An antibody Fv against the cation transport regulator ChaB

The binder covers a largely helical surface of ChaB from Cyanophyceae, where aromatic and aliphatic side chains lie among charged ones, bordered by loops and short strands. The structures described here are computed, and every change in binding is a prediction rather than a measurement.

Target sequence, possibly one domain of the protein: MDEQGKDKLPSEVTDKLMDGADQIFMAAFKNGQGDGLSREAALQVAWNSIKQGFVRHDDGSWHRKTSPDDRVLGSGVGGSAS

Starting Fv: VH: QVQLVQSGAEVKKPGASVKVSCKVSGYDIDFLGVHWVRQAPGKGLEWMGGFFNSLGLKIYAQKFQGRVTMTEDTSTDTAYMELSSLRSEDTAVYYCATSTSPDLSGAQFDPWGQGTLVTVSS VL: QSVVTQPPSVSAAPGQKVTISCSGSSSNTGSDSVSWYQQLPGTAPKLLIYDDDERESGIPDRFSGSKSGTSATLGITGLQTGDEADYYCGTRDSSTKSTVFGGGTKLTVL

Structure prediction before any mutation:
């Protein structure tokens, strides 16, 4: 029934993972574990997923690369139709 | 595999400061929660604080607020813990440990450094 | 003293079973994952169990974890003399946003 404590990030972490980044992180982590990756490897996959679609701001928060400033950089998605 | 190697033992006088280093290899330190835990002789584990640089998170245990500073040098993948105004009760083994989760306050520490004995005596 | 309580010691004979409790509150063990550590004499702690009941890689299945309400339990079956160590639980405390360890339990294998 209740496995919430095992798979939940605390609010201080989710407050830094904006624009759905926290959900993408957890999905990537759970998928890696389901594929048989070690916890360390699954975390690495999850962070790689965040680095692909999000950019880190100076305050440590991560935001989707679709902002005007982030789209000017264009680095997050290869082959984008922009 | 992630490995943590700490600096050597230190002997200090009361009122001094100590700075312990923890070199991380096998992983980018920016994407690890790095924590410091101490253990006085014959006593239990005591969490001192931690940081997760990629999230801009740093928390010190209330007991150590004002005396502890935790930093990292990303160019060398080395974390540091500095404890000031040392007293005899600060005599302990100081461990660095990494979290296997992005949870800064999480208690899922693997691996641990080998520990650094700091002896405070007059 | 720790806000998360463990018995100070437990003992059992080789081949037997032992459990070690970790009792906290709704702000820590009741709402956050519990981990368990083994500390052999003169060594750093080693992670045994994370997320209440998940074994770390390389840990034998005779080590198990469980949690009910605010109480977590480490179970060790088939005790060996090499299991003689100090055992700590650890968790997050949401009210202080910090890590808290139990006071530790010395396991003696007689």
């Amino acid at each position: 029934m209740d496995e919430q404590g095992k798979d939940k990030l605390p609010s201080e972490v989710t407050d830094k993972l904006m624009d759905g980044a926290d959900q993408i992180f957890m999905a990537a982590f759970k998928n890696g574990q389901g594929d048989g990756l070690s916890r360390e490897a699954a975390l690495q996959v999850a962070w790689n997923s965040i680095k692909q679609g999000f950019v880190r701001h100076d305050d440590g928060s991560w935001h989707r690369k679709t902002s005007p400033d982030d789209r000017v950089l264009g680095s997050g998605v290869g082959g984008s139709a922009s | 595999q992630v490995q943590l190697v700490q600096s050597g033992a230190e002997v200090k006088k009361p009122g001094a400061s100590v700075k312990v280093s923890c070199k991380v290899s096998g992983y980018d330190i920016d994407f690890l929660g790095v924590h410091w835990v101490r253990q006085a002789p014959g006593k239990g584990l005591e969490w001192m604080g931690g940081f997760f640089n990629s999230l801009g998170l740093k928390i010190y245990a209330q007991k150590f607020q004002g005396r502890v500073t935790m930093t990292e040098d990303t160019s060398t993948d080395t974390a540091y813990m500095e404890l000031s105004s040392l007293r005899s009760e600060d005599t302990a083994v100081y461990y660095c440990a990494t979290s296997t989760s992005p949870d800064l306050s999480g208690a899922q520490f693997d691996p641990w450094g080998q520990g650094t004995l700091v002896t405070v005596s007059s | 003293q720790s806000v998360v309580t463990q018995p100070p010691s437990v003992s059992a004979a080789p081949g037997q079973k032992v459990t070690i409790s970790c009792s906290g509150s709704s702000s820590n063990t009741g709402s956050d994952s519990v981990s368990w550590y083994q500390q052999l004499p003169g060594t750093a702690p080693k992670l045994l169990i994370y997320d209440d009941d998940e074994r770390e890689s390389g840990i034998p299945d005779r080590f198990s974890g469980s949690k009910s309400g605010t109480s977590a339990t480490l179970g060790i079956t088939g005790l060996q003399t090499g299991d003689e160590a100090d055992y700590y639980c650890g968790t997050r405390d949401s009210s202080t946003k910090s890590t808290v360890f139990g006071g530790g339990t010395k396991l003696t294998v007689l």

Numbering runs sequentially along each chain, not by an antibody scheme. Binder residues carry VH or VL, and unprefixed residues belong to the target. At the start, CDR-H1 and CDR-H2 meet W47 and its neighbours, CDR-H3 reaches L9, P10 and F25, and VL forms salt bridges with K6, E12 and R39. Each design is built on the best so far, the template, and compared with it.

We begin in CDR-H2 with VH F52L+S54P. VH F52 packs against W47, and VH S54 makes backbone hydrogen bonds with R56 and W62. With these substitutions, binding should weaken sharply. The complex cannot be modelled with confidence. Proline restricts the backbone and lacks an amide hydrogen, which may disturb this loop, but the smaller leucine could also contribute.

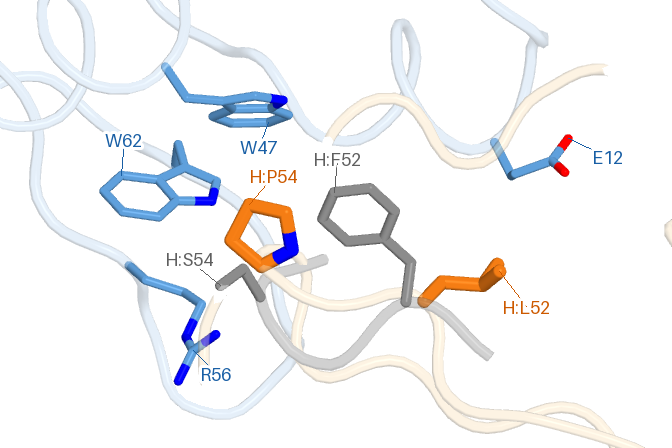
VH F52L+S54P near target E12, W47, R56 and W62, with old side chains gray, new ones orange and target residues blue. In every panel, a dashed line is a polar contact in that particular model; the text follows the consensus of the predictions, so the two can differ.

In VH F52W+G56D, the same W47 contact is altered along with a glycine that only grazes K16, R56, D59 and G60. The predicted result is enhanced binding, and this design becomes the template. VH W52 finds no steady partner, but VH D56 makes a backbone hydrogen bond with K16. Elsewhere VH D30 pairs with R56, VH S54 packs on W47 and VH Y27 reaches E40. The loops may be better seated, though neither substitution can be credited alone.

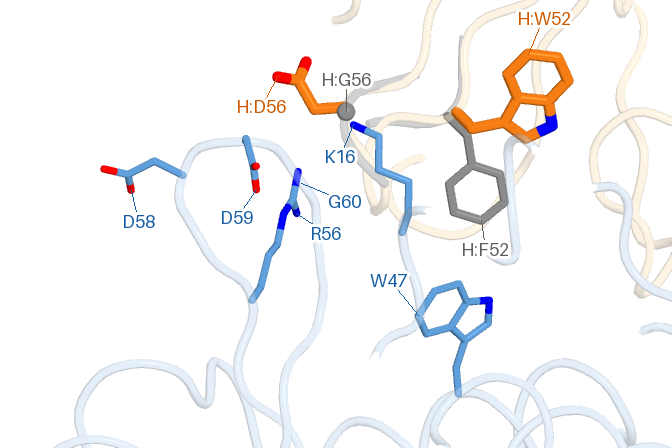
VH F52W+G56D near target K16, W47, R56 and D59.

Next comes VH S54Y + VL S31E. VH S54 rests on W47 and has a backbone hydrogen bond with W62, while VL S31 brushes Q4, G5 and K8. Binding is expected to fall far below the template's. VH Y54 packs on both tryptophans and VL E31 holds no stable contact. VH F31 shifts from K51 and W62 toward Q44, and VH D30 loses R56, so the tyrosine probably crowds its neighbours.

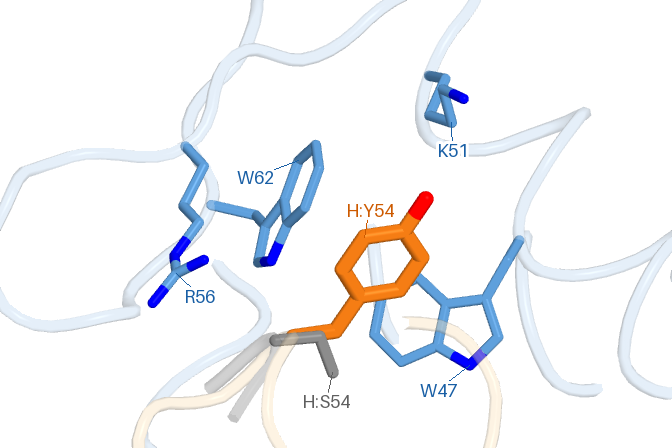
VH S54Y near target W47, K51, R56 and W62.

VH S54P+I59P replaces that same serine and an isoleucine lying against E12. Set against the template, its predicted binding is greatly inferior. No reliable arrangement of the complex emerges, and either proline might distort CDR-H2.

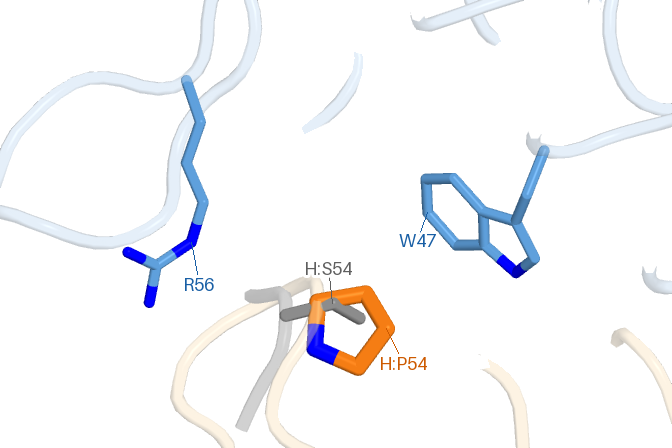
VH S54P near target W47 and R56.

In CDR-H3, VH L104F replaces a leucine that packs on V13. Binding should strengthen, and the phenylalanine is carried forward. The new ring only skims P10 and V13, and VH L55 loses V13. However, VH W52 gains F25, VH Y27 gains L43, and VH F31 forms a backbone hydrogen bond with W47. The benefit appears indirect, perhaps from the ring settling the surrounding loops.

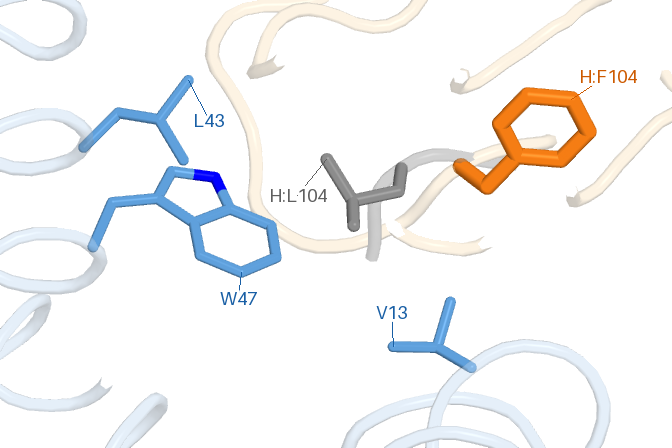
VH L104F near target V13, L43 and W47.

VH I59P is now made alone, at the isoleucine beside E12. What follows in the prediction is a large impairment. The proline makes no lasting contact, and VH W52 loses F25, although VH L55 reaches V13 and VH L57 reaches K16. CDR-H2 seems to shift. Since this substitution is harmful by itself, the earlier double proline says little about VH position 54.

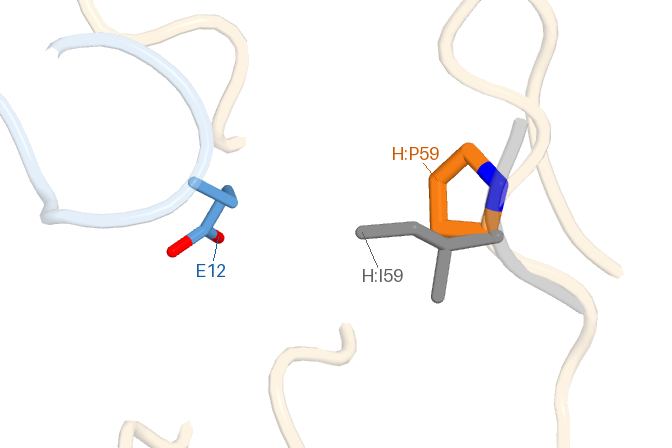
VH I59P near target E12.

Consider VH Y27N+L55N. The tyrosine packs on E40, L43 and Q44 and hydrogen-bonds to the Q44 backbone. The leucine lies against K16, L17 and W47, with a backbone hydrogen bond to K16. Binding is expected to drop steeply. The model yields no trustworthy pose, plausibly because small polar amides cannot replace the lost nonpolar surface.

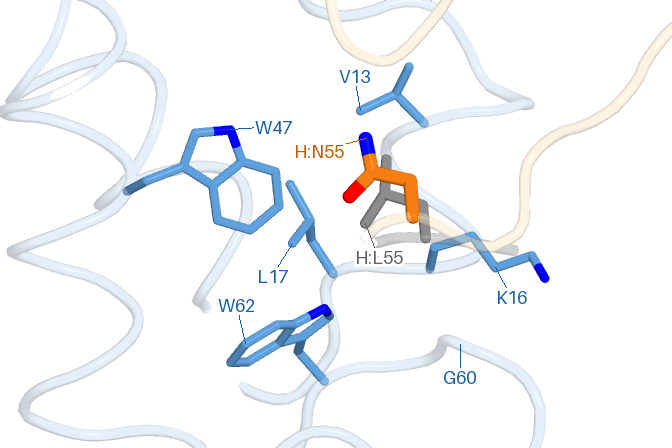
VH L55N, laid onto the template's pose, near target V13, K16, L17 and W47.

VL K97N changes a CDR-L3 lysine that packs against E12. Compared with the template, it is predicted to bind far more weakly. The asparagine scarcely reaches E12. Lost length and positive charge beside this glutamate are likely causes, though the small change in contacts hardly explains the size of the effect.

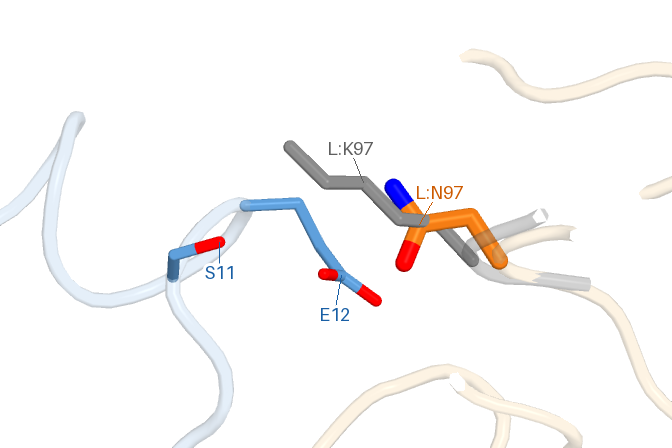
VL K97N near target S11 and E12.

VH F104Y + VL D51T alters the ring that skims P10 and V13 and an aspartate that packs on K6. Binding should weaken. VH Y104 packs on P10 and V13, and VL T51 adds a backbone hydrogen bond with K6. Yet VH W52 loses F25, VH D103 loses P10, and VH F31 loses its hydrogen bond with W47. These losses may outweigh the local gains, and removing a negative charge near K6 could also matter.

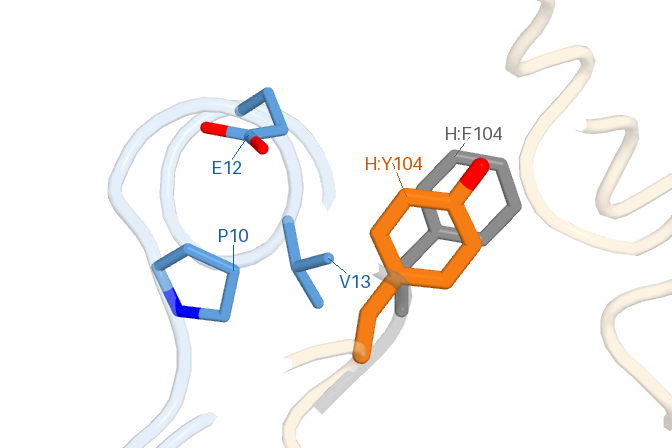
VH F104Y near target P10, E12 and V13.

With VH Y27S+L57F, we change the tyrosine spanning E40, L43 and Q44 and a leucine resting on E12. The computed consequence is severe impairment. The binder cannot be placed with confidence. Both designs that shrink VH Y27 behave this way, suggesting that the ring matters, but each carries a second substitution.

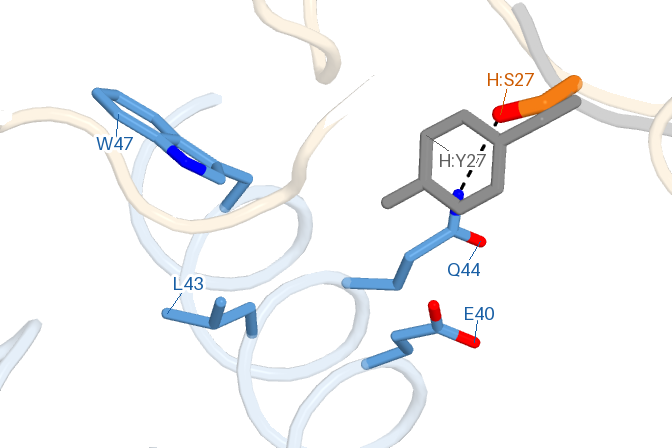
VH Y27S near target E40, L43, Q44 and W47.

In VH T100D+S105K, the threonine hydrogen-bonds to R39 and packs on R39 and E40, while the serine hardly meets E12. Binding is expected to decrease greatly. VH D100 forms a salt bridge with R39 but sits close to the like charge of E40, and VH K105 merely brushes G5 and K6. VH Y27 loses L43 and VH F31 loses W62. Repulsion may cancel the new ion pair, although the lysine could share responsibility.

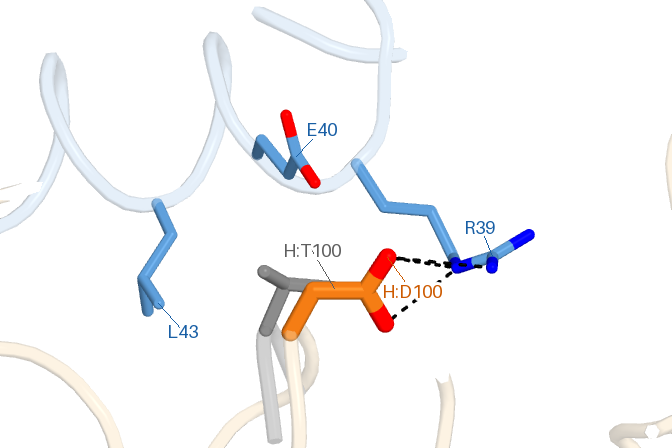
VH T100D near target R39, E40 and L43.

VH F31D+S105R changes that serine again, together with a ring that packs on W47, K51 and W62 and has a backbone hydrogen bond with W47. Its modelled binding is inferior to the template's. VH D31 keeps W47 and pairs with K51, and VH R105 hydrogen-bonds to the backbone of G5 and K8. Meanwhile VH D30 loses R56 and VL R92 loses P10. The new polar contacts may not repay the cost of stripping water from charged groups.

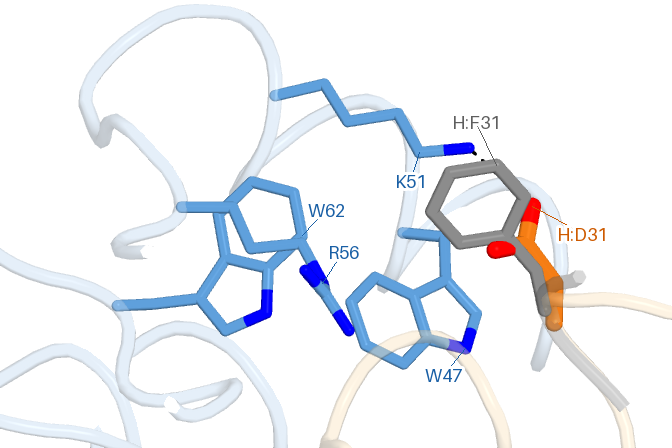
VH F31D near target W47, K51, R56 and W62.

VH F31Y+P102L varies the same ring and a proline nestled against L9, F25, M26 and F29. Binding should weaken. VH Y31 packs on W47 and K51 but gives up W62 and the hydrogen bond. VH L102 keeps the proline's partners and adds D7, but VL D51 comes near that acidic residue, and contacts with F25 by VH W52, R56 by VH D30 and R39 by VL Y50 disappear. Losing proline's rigidity may rearrange the interface.

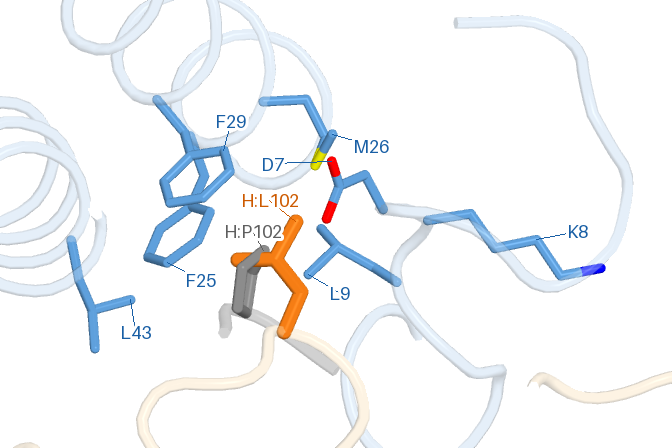
VH P102L near target D7, L9, F25, M26 and F29.

VH D30E+S54A changes the aspartate paired with R56 and the serine beside W47 and W62. Binding is predicted to improve, making this the template. Both new residues keep those contacts, and VH N53 gains hydrogen bonds with R56, though VH Y27 loses L43. A longer acid may reach R56 more easily, and a methyl group may suit the tryptophans, but the two effects are not separated.

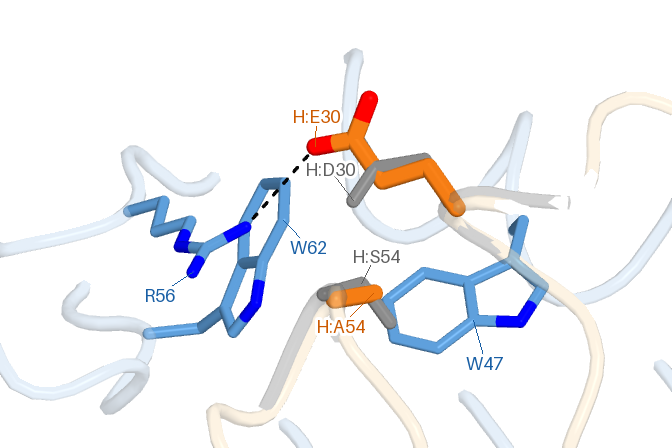
VH D30E+S54A near target W47, R56 and W62.

In VH D103E + VL R92K, both old residues pack on P10, and the arginine also pairs with E12. Binding is expected to stay about level, so the template stands. VH E103 still touches P10, and VL K92 leaves P10 but retains the salt bridge. Conserving the charges is apparently enough.

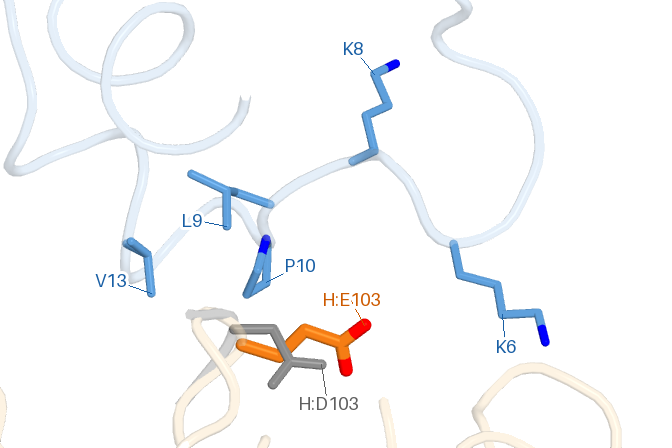
VH D103E near target K6, K8, L9, P10 and V13.

VH F31H+D56N replaces the ring on W47, K51 and W62 and an aspartate that packs on D59, with a backbone hydrogen bond to K16. Predicted binding is essentially indistinguishable from the template's, which is retained. VH N56 keeps both contacts, suggesting that the charge is dispensable. VH H31 stays on W47 and hydrogen-bonds to K51, perhaps offsetting its loss of W62 and the broken salt bridge between VH E30 and R56.

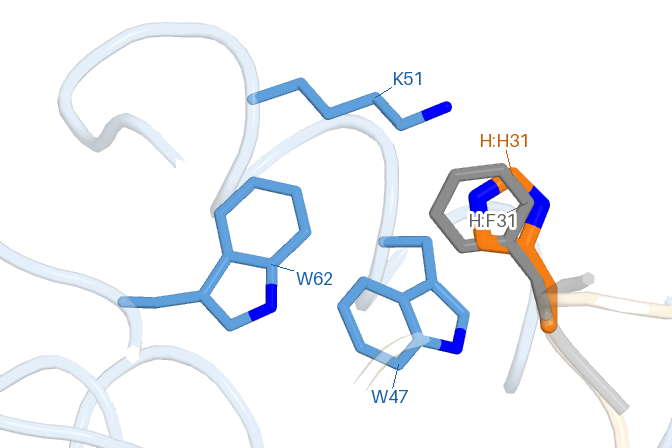
VH F31H near target W47, K51 and W62.

VH F31Y+T100V changes that ring again, with the threonine that packs on and hydrogen-bonds to R39. Binding should persist about unchanged, and neither substitution is kept. VH Y31 holds W47 and K51, while VH V100 trades the hydrogen bond for packing on R39, E40 and L43. Tyrosine thus seems tolerable, pointing to VH P102L as the likelier cause of the earlier decline.

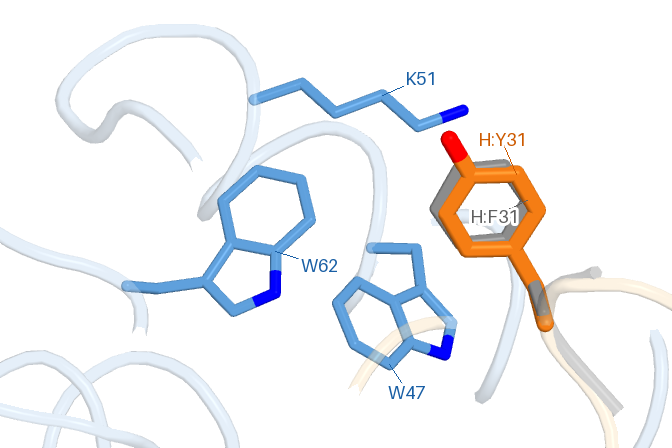
VH F31Y near target W47, K51 and W62.

The best design carries VH D30E+F52W+S54A+G56D+L104F with VL unchanged. Its interface is modelled confidently, and it is predicted to bind far better than the starting Fv.

Final Fv: VH: QVQLVQSGAEVKKPGASVKVSCKVSGYDIEFLGVHWVRQAPGKGLEWMGGFWNALDLKIYAQKFQGRVTMTEDTSTDTAYMELSSLRSEDTAVYYCATSTSPDFSGAQFDPWGQGTLVTVSS VL: QSVVTQPPSVSAAPGQKVTISCSGSSSNTGSDSVSWYQQLPGTAPKLLIYDDDERESGIPDRFSGSKSGTSATLGITGLQTGDEADYYCGTRDSSTKSTVFGGGTKLTVL

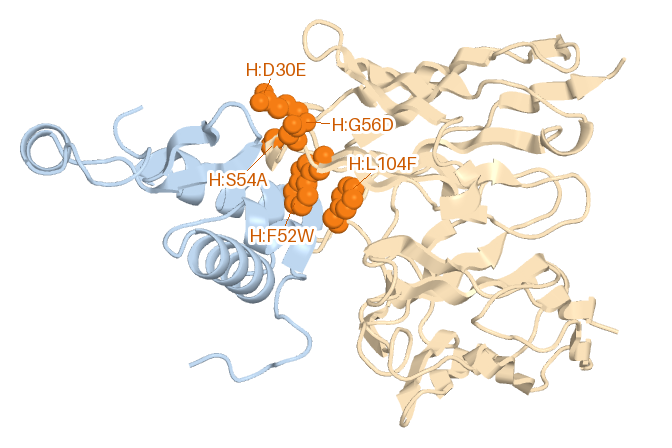
The final complex, with the target pale blue, the binder pale orange and side chains that differ from the start as orange spheres.

For this target, the predictions favor nonpolar cover around W47: a ring at VH 31, tryptophan at VH 52, a small residue at VH 54 and leucine at VH 55. They also favor tyrosine at VH 27 along E40 and Q44, proline at VH 102 against L9, F25, M26 and F29, and phenylalanine at VH 104. Around this core, they favor an acid at VH 30 for R56, a backbone hydrogen bond from VH 56 to K16, a neutral residue at VH 100, and long basic side chains at VL 92 and VL 97 for E12.

The clearest substitutions to avoid are VH I59P and VL K97N, each tested alone. Paired substitutions also argue, less firmly, against proline or bulk at VH 54, small polar residues at VH 27 or VH 55, acids at VH 31 or VH 100, and bases at VH 105. A new contact at the substituted position is a poor guide to predicted binding unless the neighbouring loops keep theirs.